A binder for this site has to pair with the exposed backbone of a strand, cover the nonpolar side chains on and beside it, and accommodate both acidic and basic neighbours. The site belongs to a DUF4911 domain-containing protein from Bacillota, and the binder is a 125-residue nanobody.

Target sequence, possibly one domain of the protein: MNLFISSKEYDYHTLVKVAEMAGLAGVVGFHQAGDDYLVTFPDSDKTEALIADYKGRLKDLENNIWSH

Starting nanobody: QVQLQESGGGLVQPGGSLRLSCAASGFTVSDYAMGWFRQAPGKEREFVAASYVRVDSTNYADSVKGRFTISTDNAKNTVYLQMNSLNSGDTAVYYCAAVRPSIFVLSDKDDYDYWGQGTQVTVSS

The predicted pose of the binder on its target:
Amino acid sequence: MNLFISSKEYDYHTLVKVAEMAGLAGVVGFHQAGDDYLVTFPDSDKTEALIADYKGRLKDLENNIWSH
Amino acid sequence: QVQLQESGGGLVQPGGSLRLSCAASGFTVSDYAMGWFRQAPGKEREFVAASYVRVDSTNYADSVKGRFTISTDNAKNTVYLQMNSLNSGDTAVYYCAAVRPSIFVLSDKDDYDYWGQGTQVTVSS
Repeated sequence: MNLFISSKEYDYHTLVKVAEMAGLAGVVGFHQAGDDYLVTFPDSDKTEALIADYKGRLKDLENNIWSH
Repeated sequence: QVQLQESGGGLVQPGGSLRLSCAASGFTVSDYAMGWFRQAPGKEREFVAASYVRVDSTNYADSVKGRFTISTDNAKNTVYLQMNSLNSGDTAVYYCAAVRPSIFVLSDKDDYDYWGQGTQVTVSS
């Protein structure tokens, strides 16, 4: 199952760092296609929950960007 | 302003075919992820098919694989759902949906920002 992420809004280092923090190191694969990163999750009963947690972490970082 | 307008729904016999259309305005369909969802009475809205043409990605619900085909006509800024071999389990209101690419899964209804009003499909003997 692929999670699509805009490379114009998130950088690769952030995606990898957040995956490590979420315990996804060695679980997910990363691929870039044009302006999109694809984070590939395994096909399992837990994948929807893993994706939801990972998306939540990334969106929380976006929402907490200090801009004054 | 983003707008989505579905059409092509109706009454059809089991084994029949329909083609749904979703005319989009306010954005270019090739720049967005486009999806079809459906909702039967008393059930949650469920994923049917989606297309993200920018990276040539499509996805189908297992229940419709081999029977339904999503496609786009960029000149008309329109997305289609060709539905073949229809059965009573396909009876639902069908919704077109769109999301501007940021962070999303093609099959996740909660990732879609824009929705049409829906078109009714009824499969009856």

All structures here are computed, and every effect reflects how a model rates the predicted interface rather than a measurement. Numbering is sequential along each chain and follows no antibody scheme.

The target presents Phe4 on a strand, the acids Glu9 and Asp36, and a helical face bearing Ile51, Lys55, Leu58 and Lys59. The nanobody approaches with its CDR2 and CDR3 loops. Each step makes one or two swaps in the parent sequence, meaning the best design so far, and only an improvement is carried forward.

Step 1 is F104M. The binder's Phe104, in CDR3, lies against target Phe4 and also hydrogen-bonds to it, backbone to backbone. Predicted binding is greatly reduced. The variant has no reliable modelled position, so we can only infer that a flexible methionine is a poor substitute for a flat ring.

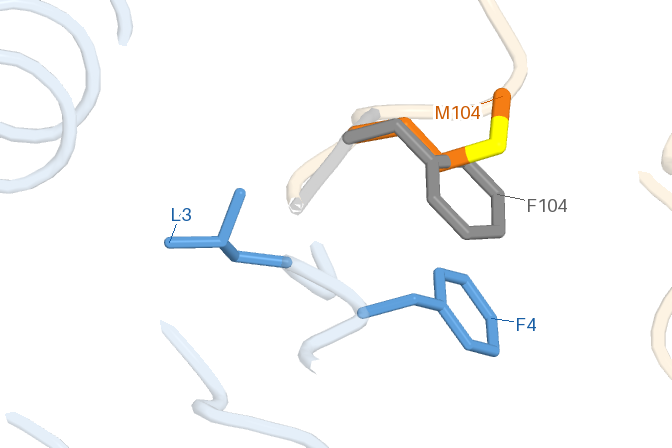
F104M beside target Leu3 and Phe4, with the old side chain in gray, the new one in orange and the target in blue. Here and below, any dashes link polar atoms that lie close in one sampled model; the text follows the consensus of the predictions, so the two can differ.

Step 2, V55Y, replaces a CDR2 valine that touches target Phe4, Ala33 and Asp36. The swap is predicted to destabilize the complex severely. No trustworthy arrangement emerges, and tyrosine may simply be too large for the space.

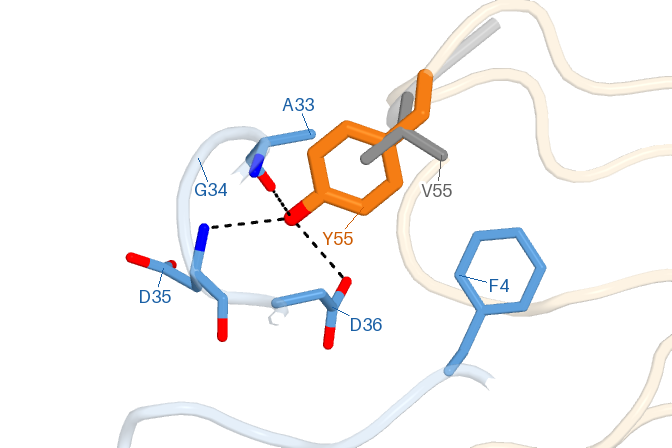
V55Y with target Phe4 and the stretch from Ala33 to Asp36.

Step 3 makes two CDR2 swaps, R54L/S57G. Arg54 forms a salt bridge with target Asp36, and Ser57 rests against target Phe4. Predicted binding is sharply reduced, and the placement becomes uncertain. Losing the charge pair or loosening the loop with glycine could each be responsible.

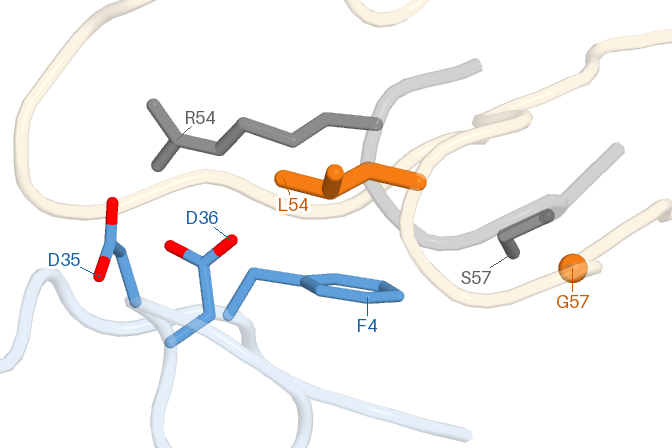
R54L/S57G near target Phe4, Asp35 and Asp36.

Step 4 is V105P/D111L, in CDR3. Val105 contacts target Met1, Leu3 and Ile51, while Asp111 pairs with the charge of target Lys55. Together the swaps are predicted to diminish binding greatly. The new contacts cannot be read with confidence, but proline restricts the backbone and leucine cannot form a salt bridge, so either may be costly.

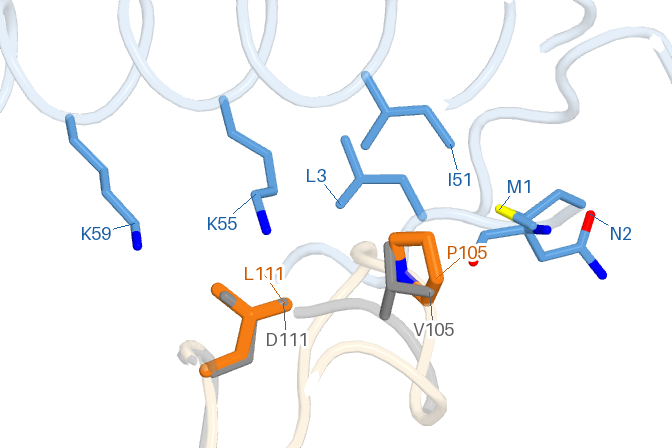
V105P/D111L laid onto the parent's pose, with target residues including Met1, Leu3, Ile51 and Lys55.

Step 5, V99A, trims a CDR3 residue that has no consistent contact with the target. Predicted binding is improved, and Ala99 enters the parent sequence. Alanine makes no steady contact either, so the contacts do not explain the gain. Perhaps the smaller side chain lets the loop settle differently.

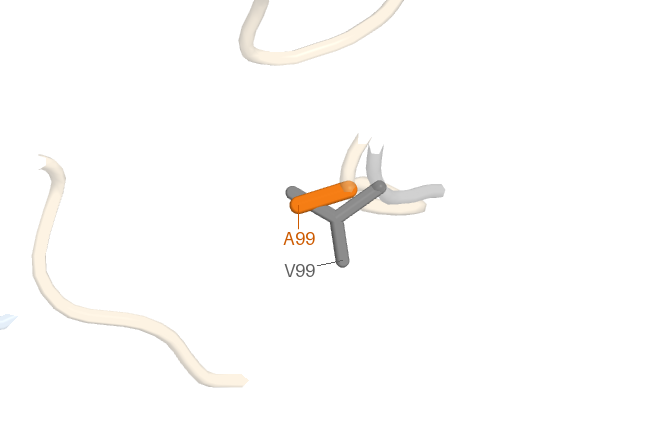
V99A, with no target residue close enough to be drawn.

Step 6, F104H/V105T, alters the ring that meets target Phe4 and the valine that meets target Met1, Leu3 and Ile51. The pair is predicted to destabilize the complex. His104 retains both the backbone bond and the packing with Phe4, Thr105 keeps only Ile51, and binder Ile103 picks up target Leu3. Both swaps add polarity against a nonpolar surface, a plausible cost that cannot be assigned to either alone.

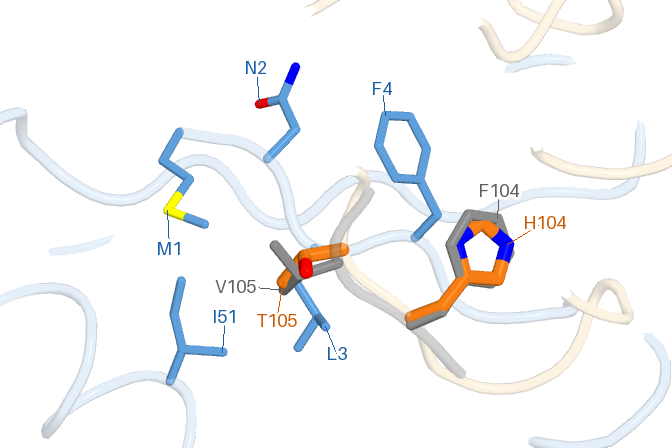
F104H/V105T with target Met1 through Phe4 and Ile51.

Step 7 is S57G/L106I, at two binder positions that both lean on target Phe4. Predicted binding is much reduced. Gly57 has no lasting contact and Ile106 only grazes the ring, which suggests that Phe4 is left less well covered.

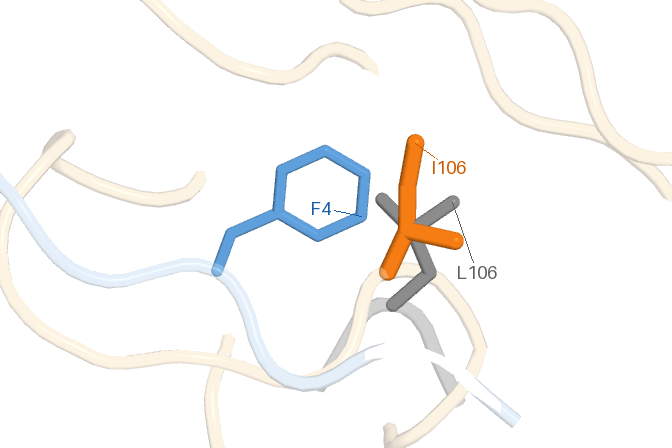
L106I next to target Phe4.

In step 8, P101T/D111E, the binder's proline lightly brushes target Ser6 and Glu9, and its aspartate lies against target Lys55 in a salt bridge. These swaps are predicted to diminish binding strongly, and they yield no dependable pose. The charge is preserved, so lost loop rigidity or the longer reach of glutamate may be the cause.

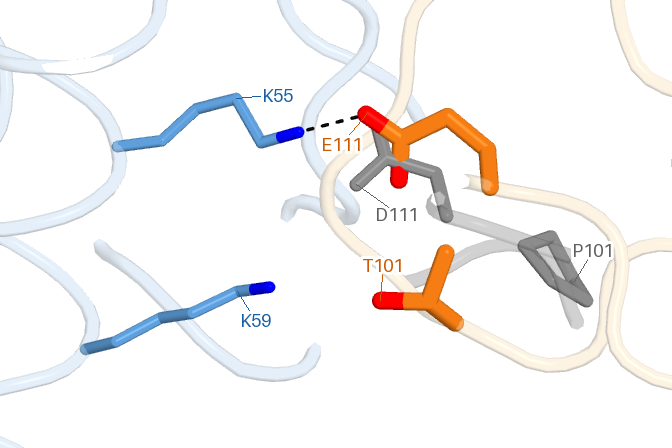
P101T/D111E with target Lys55 and Lys59.

Step 9, Y52R, changes a CDR2 tyrosine that touches target Phe4 and Asp36 and hydrogen-bonds to the latter. Predicted binding is reduced. Arg52 still meets Phe4 and forms a salt bridge with Asp36, but binder Arg54 shifts to target Asp35, and binder Val55 loses Asp36 too. The new charge pair seems to displace an existing one instead of adding to it.

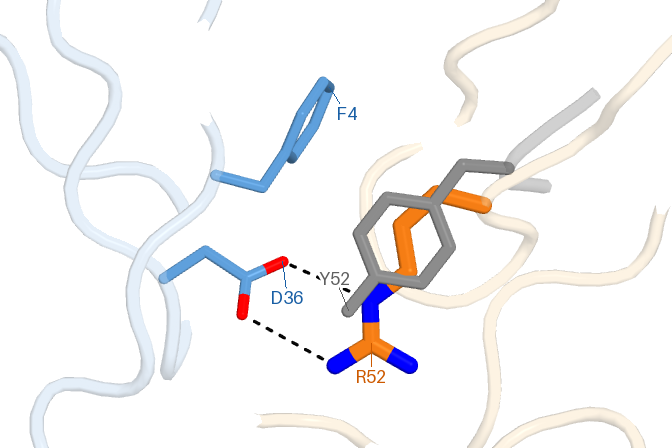
Y52R beside target Phe4 and Asp36.

Step 10 is S102L. In CDR3, Ser102 pairs its backbone with that of target Ser6 and hydrogen-bonds to target Glu9. Predicted binding is essentially unchanged, so the parent sequence keeps serine. Leucine preserves the backbone pairing and replaces the bond to Glu9 with packing, apparently an even trade.

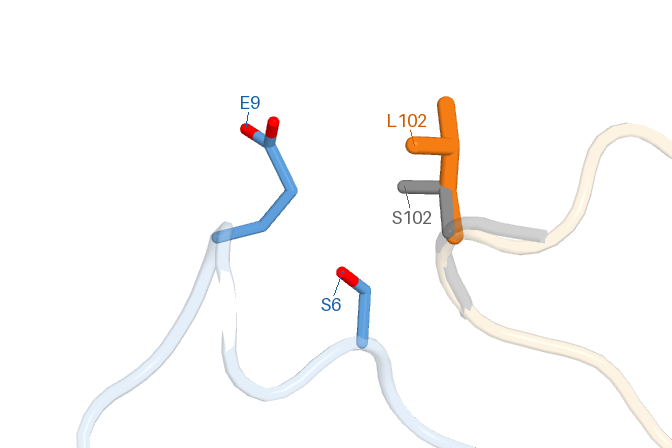
S102L with target Ser6 and Glu9.

Step 11, I103W, enlarges a binder residue seated against target Ile5, Lys55 and Leu58. It is predicted to destabilize the complex greatly. Tryptophan keeps Ile5 and Lys55 and reaches target Tyr10 and Lys59, but gives up Leu58, while binder Ser102 loses its bond to Glu9. The rigid double ring probably fits badly enough to disturb its neighbour.

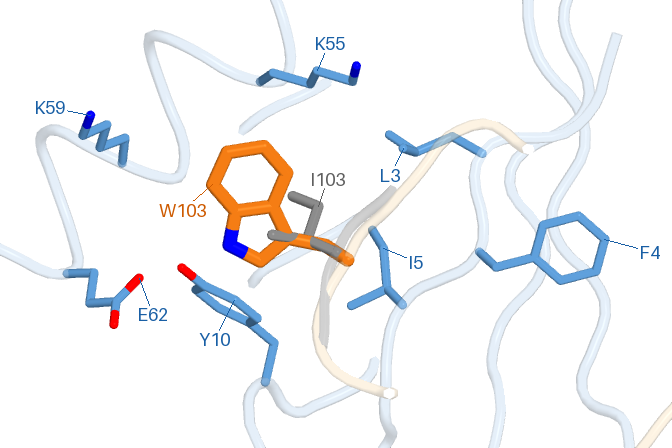
I103W among target residues including Ile5, Tyr10, Lys55 and Lys59.

Step 12, S102V/D111Q, replaces the serine bonded to target Ser6 and Glu9 and the aspartate paired with target Lys55. Predicted binding is heavily reduced, with no clear docking geometry. Neutralizing the acid is a reasonable suspect. Every variant altering Asp111 has fared badly, although each carries a second swap.

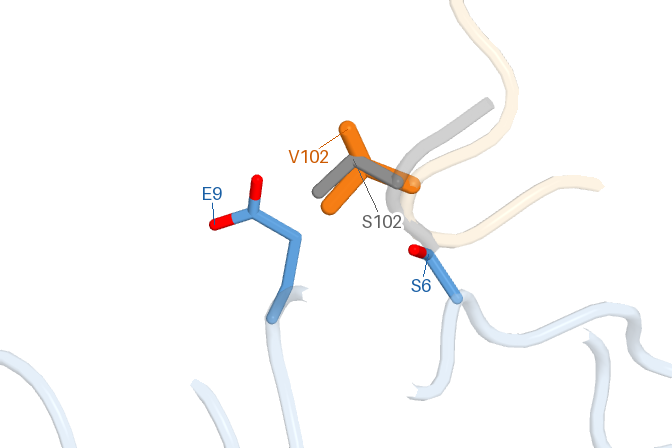
S102V near target Ser6 and Glu9.

Step 13 is S102L/I103M, changing that same serine and the isoleucine that contacts target Ile5, Lys55 and Leu58. The combination is predicted to boost binding, and both swaps join the parent sequence. Leu102 holds the Ser6 backbone bond and lies against Glu9, while Met103 meets target Tyr10, Lys55 and Leu58. Since S102L alone is neutral, the gain points to methionine, at least alongside Leu102. Its flexible chain can probably adapt where tryptophan cannot, reaching Tyr10 without leaving Leu58.

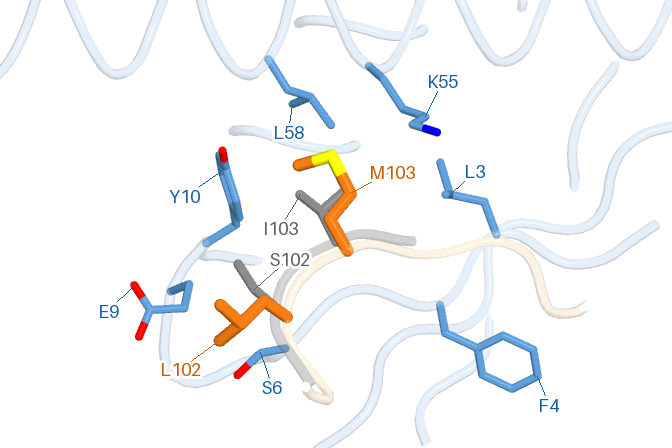
S102L/I103M with target residues including Ser6, Glu9, Tyr10, Lys55 and Leu58.

Step 14, D56G/L106S, involves a CDR2 aspartate with no stable target contact and the CDR3 leucine that rests on target Phe4. Predicted binding is greatly reduced, and the binder's position is left in doubt. Serine offers little nonpolar surface and glycine may slacken CDR2, but their effects cannot be separated.

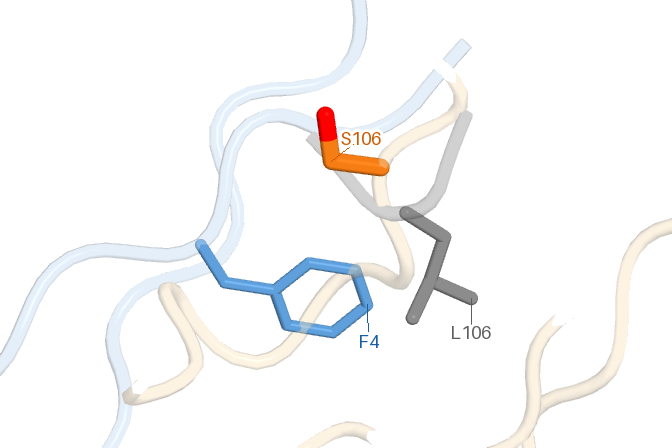
L106S laid onto the parent's pose, beside target Phe4.

Step 15, R54Y, exchanges the binder arginine that pairs with target Asp36. This single swap is predicted to diminish binding sharply. Tyr54 hydrogen-bonds to target Asp35 instead, and binder Val55 loses touch with Asp36. A neutral hydrogen bond seems unable to replace the salt bridge at this acidic patch, which also fits step 3.

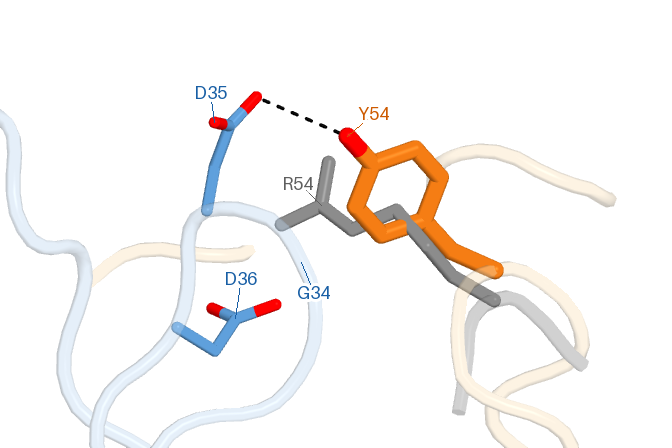
R54Y with target Gly34, Asp35 and Asp36.

Step 16 applies F104M to the current parent sequence, where Phe104 still meets target Phe4 through both backbone and side chain. Predicted binding is severely reduced. Met104 keeps the backbone bond but not the packing. Although binder Met103 gains target Lys59, the salt bridges from binder Arg54 to Asp36 and from binder Asp108 to Lys55 disappear. The ring may therefore help position the wider interface.

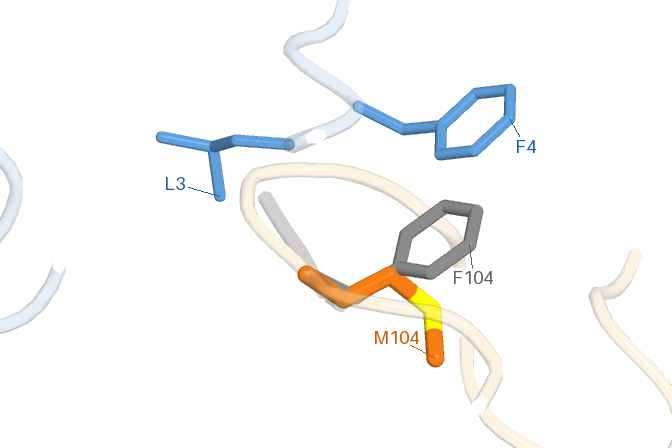
F104M with target Leu3 and Phe4.

Step 17 is L102Y/F104L, at the binder residues facing target Ser6 and Glu9, and target Phe4, respectively. The pair is predicted to destabilize the complex strongly. Tyr102 still touches Glu9 and hydrogen-bonds to target Glu62, but loses the Ser6 backbone bond, and Leu104 keeps only its backbone bond to Phe4. Binder Met103 adds hydrogen bonds to Phe4 and Lys55 and contact with Lys59, while binder Asp108 loses its salt bridge. The additions apparently fail to compensate, and the missing Phe4 packing echoes step 16.

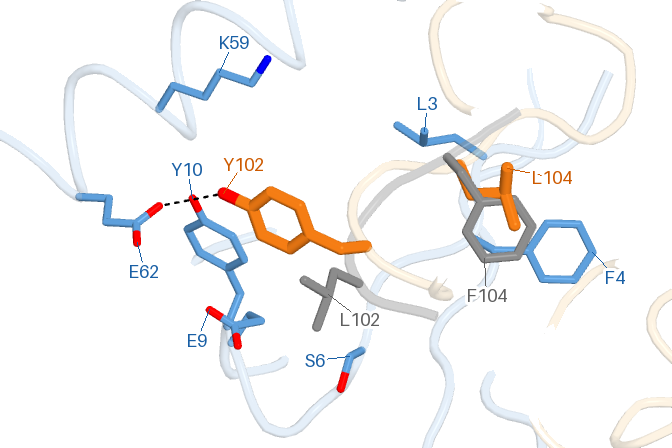
L102Y/F104L among target residues including Phe4, Ser6, Glu9 and Glu62.

Step 18, L102I/V105T, changes the leucine at target Ser6 and Glu9 and the valine against target Met1, Leu3 and Ile51. Predicted binding is improved, and both swaps are kept. Ile102 preserves the leucine's contacts, and Thr105 holds Leu3 and Ile51 but not Met1. Binder Met103 gains target Lys59, while binder Leu106 comes away from Phe4. These shifts do not clearly explain the gain, and neither swap is isolated. Threonine is evidently acceptable here, which hints that histidine may be the liability in step 6.

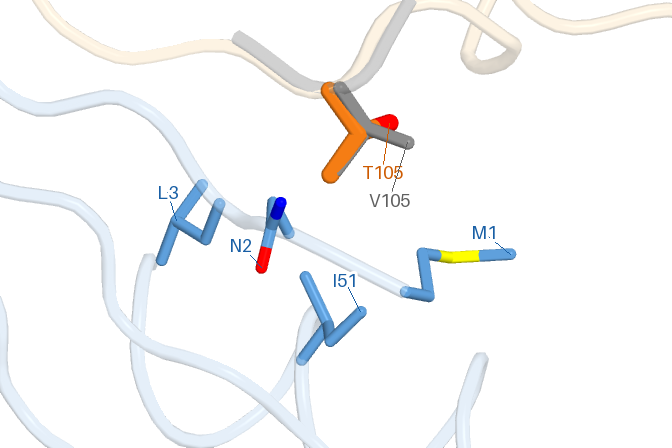
V105T with target Met1, Asn2, Leu3 and Ile51.

The best design overall thus carries V99A/S102I/I103M/V105T. Its predicted binding is greatly improved over the start, and its interface is modelled with confidence.

Final nanobody: QVQLQESGGGLVQPGGSLRLSCAASGFTVSDYAMGWFRQAPGKEREFVAASYVRVDSTNYADSVKGRFTISTDNAKNTVYLQMNSLNSGDTAVYYCAAARPIMFTLSDKDDYDYWGQGTQVTVSS

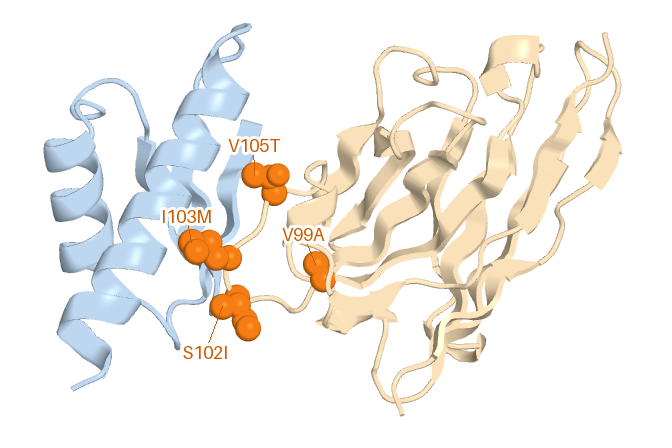
The whole final complex, with the target in pale blue, the binder in pale orange and side chains that differ from the start as orange spheres.

The predictions favor a binder whose CDR3 pairs its backbone with the target strand, from position 102 to Ser6 and from position 104 to Phe4. At 104 they prefer phenylalanine, whose ring also lies against Phe4. Position 103 does best with a flexible, nonpolar methionine between target Tyr10 and the helix. Position 102 accepts serine, leucine or isoleucine, 105 suits a compact valine or threonine near target Leu3 and Ile51, and 99 benefits from alanine without steady contact.

Around this core, they favor keeping binder Tyr52 and Val55 against target Phe4 and Asp36, a positive Arg54 opposite Asp36, and the acids Asp108 and Asp111 opposite target Lys55. They disfavor large aromatics at binder positions 55 and 103, a competing arginine at 52, and loss of the charge at 54 or the ring at 104. Swaps at 56, 57, 101, 106 and 111 appear only in pairs with reduced predicted binding, so those residues are best retained, though their individual importance remains uncertain.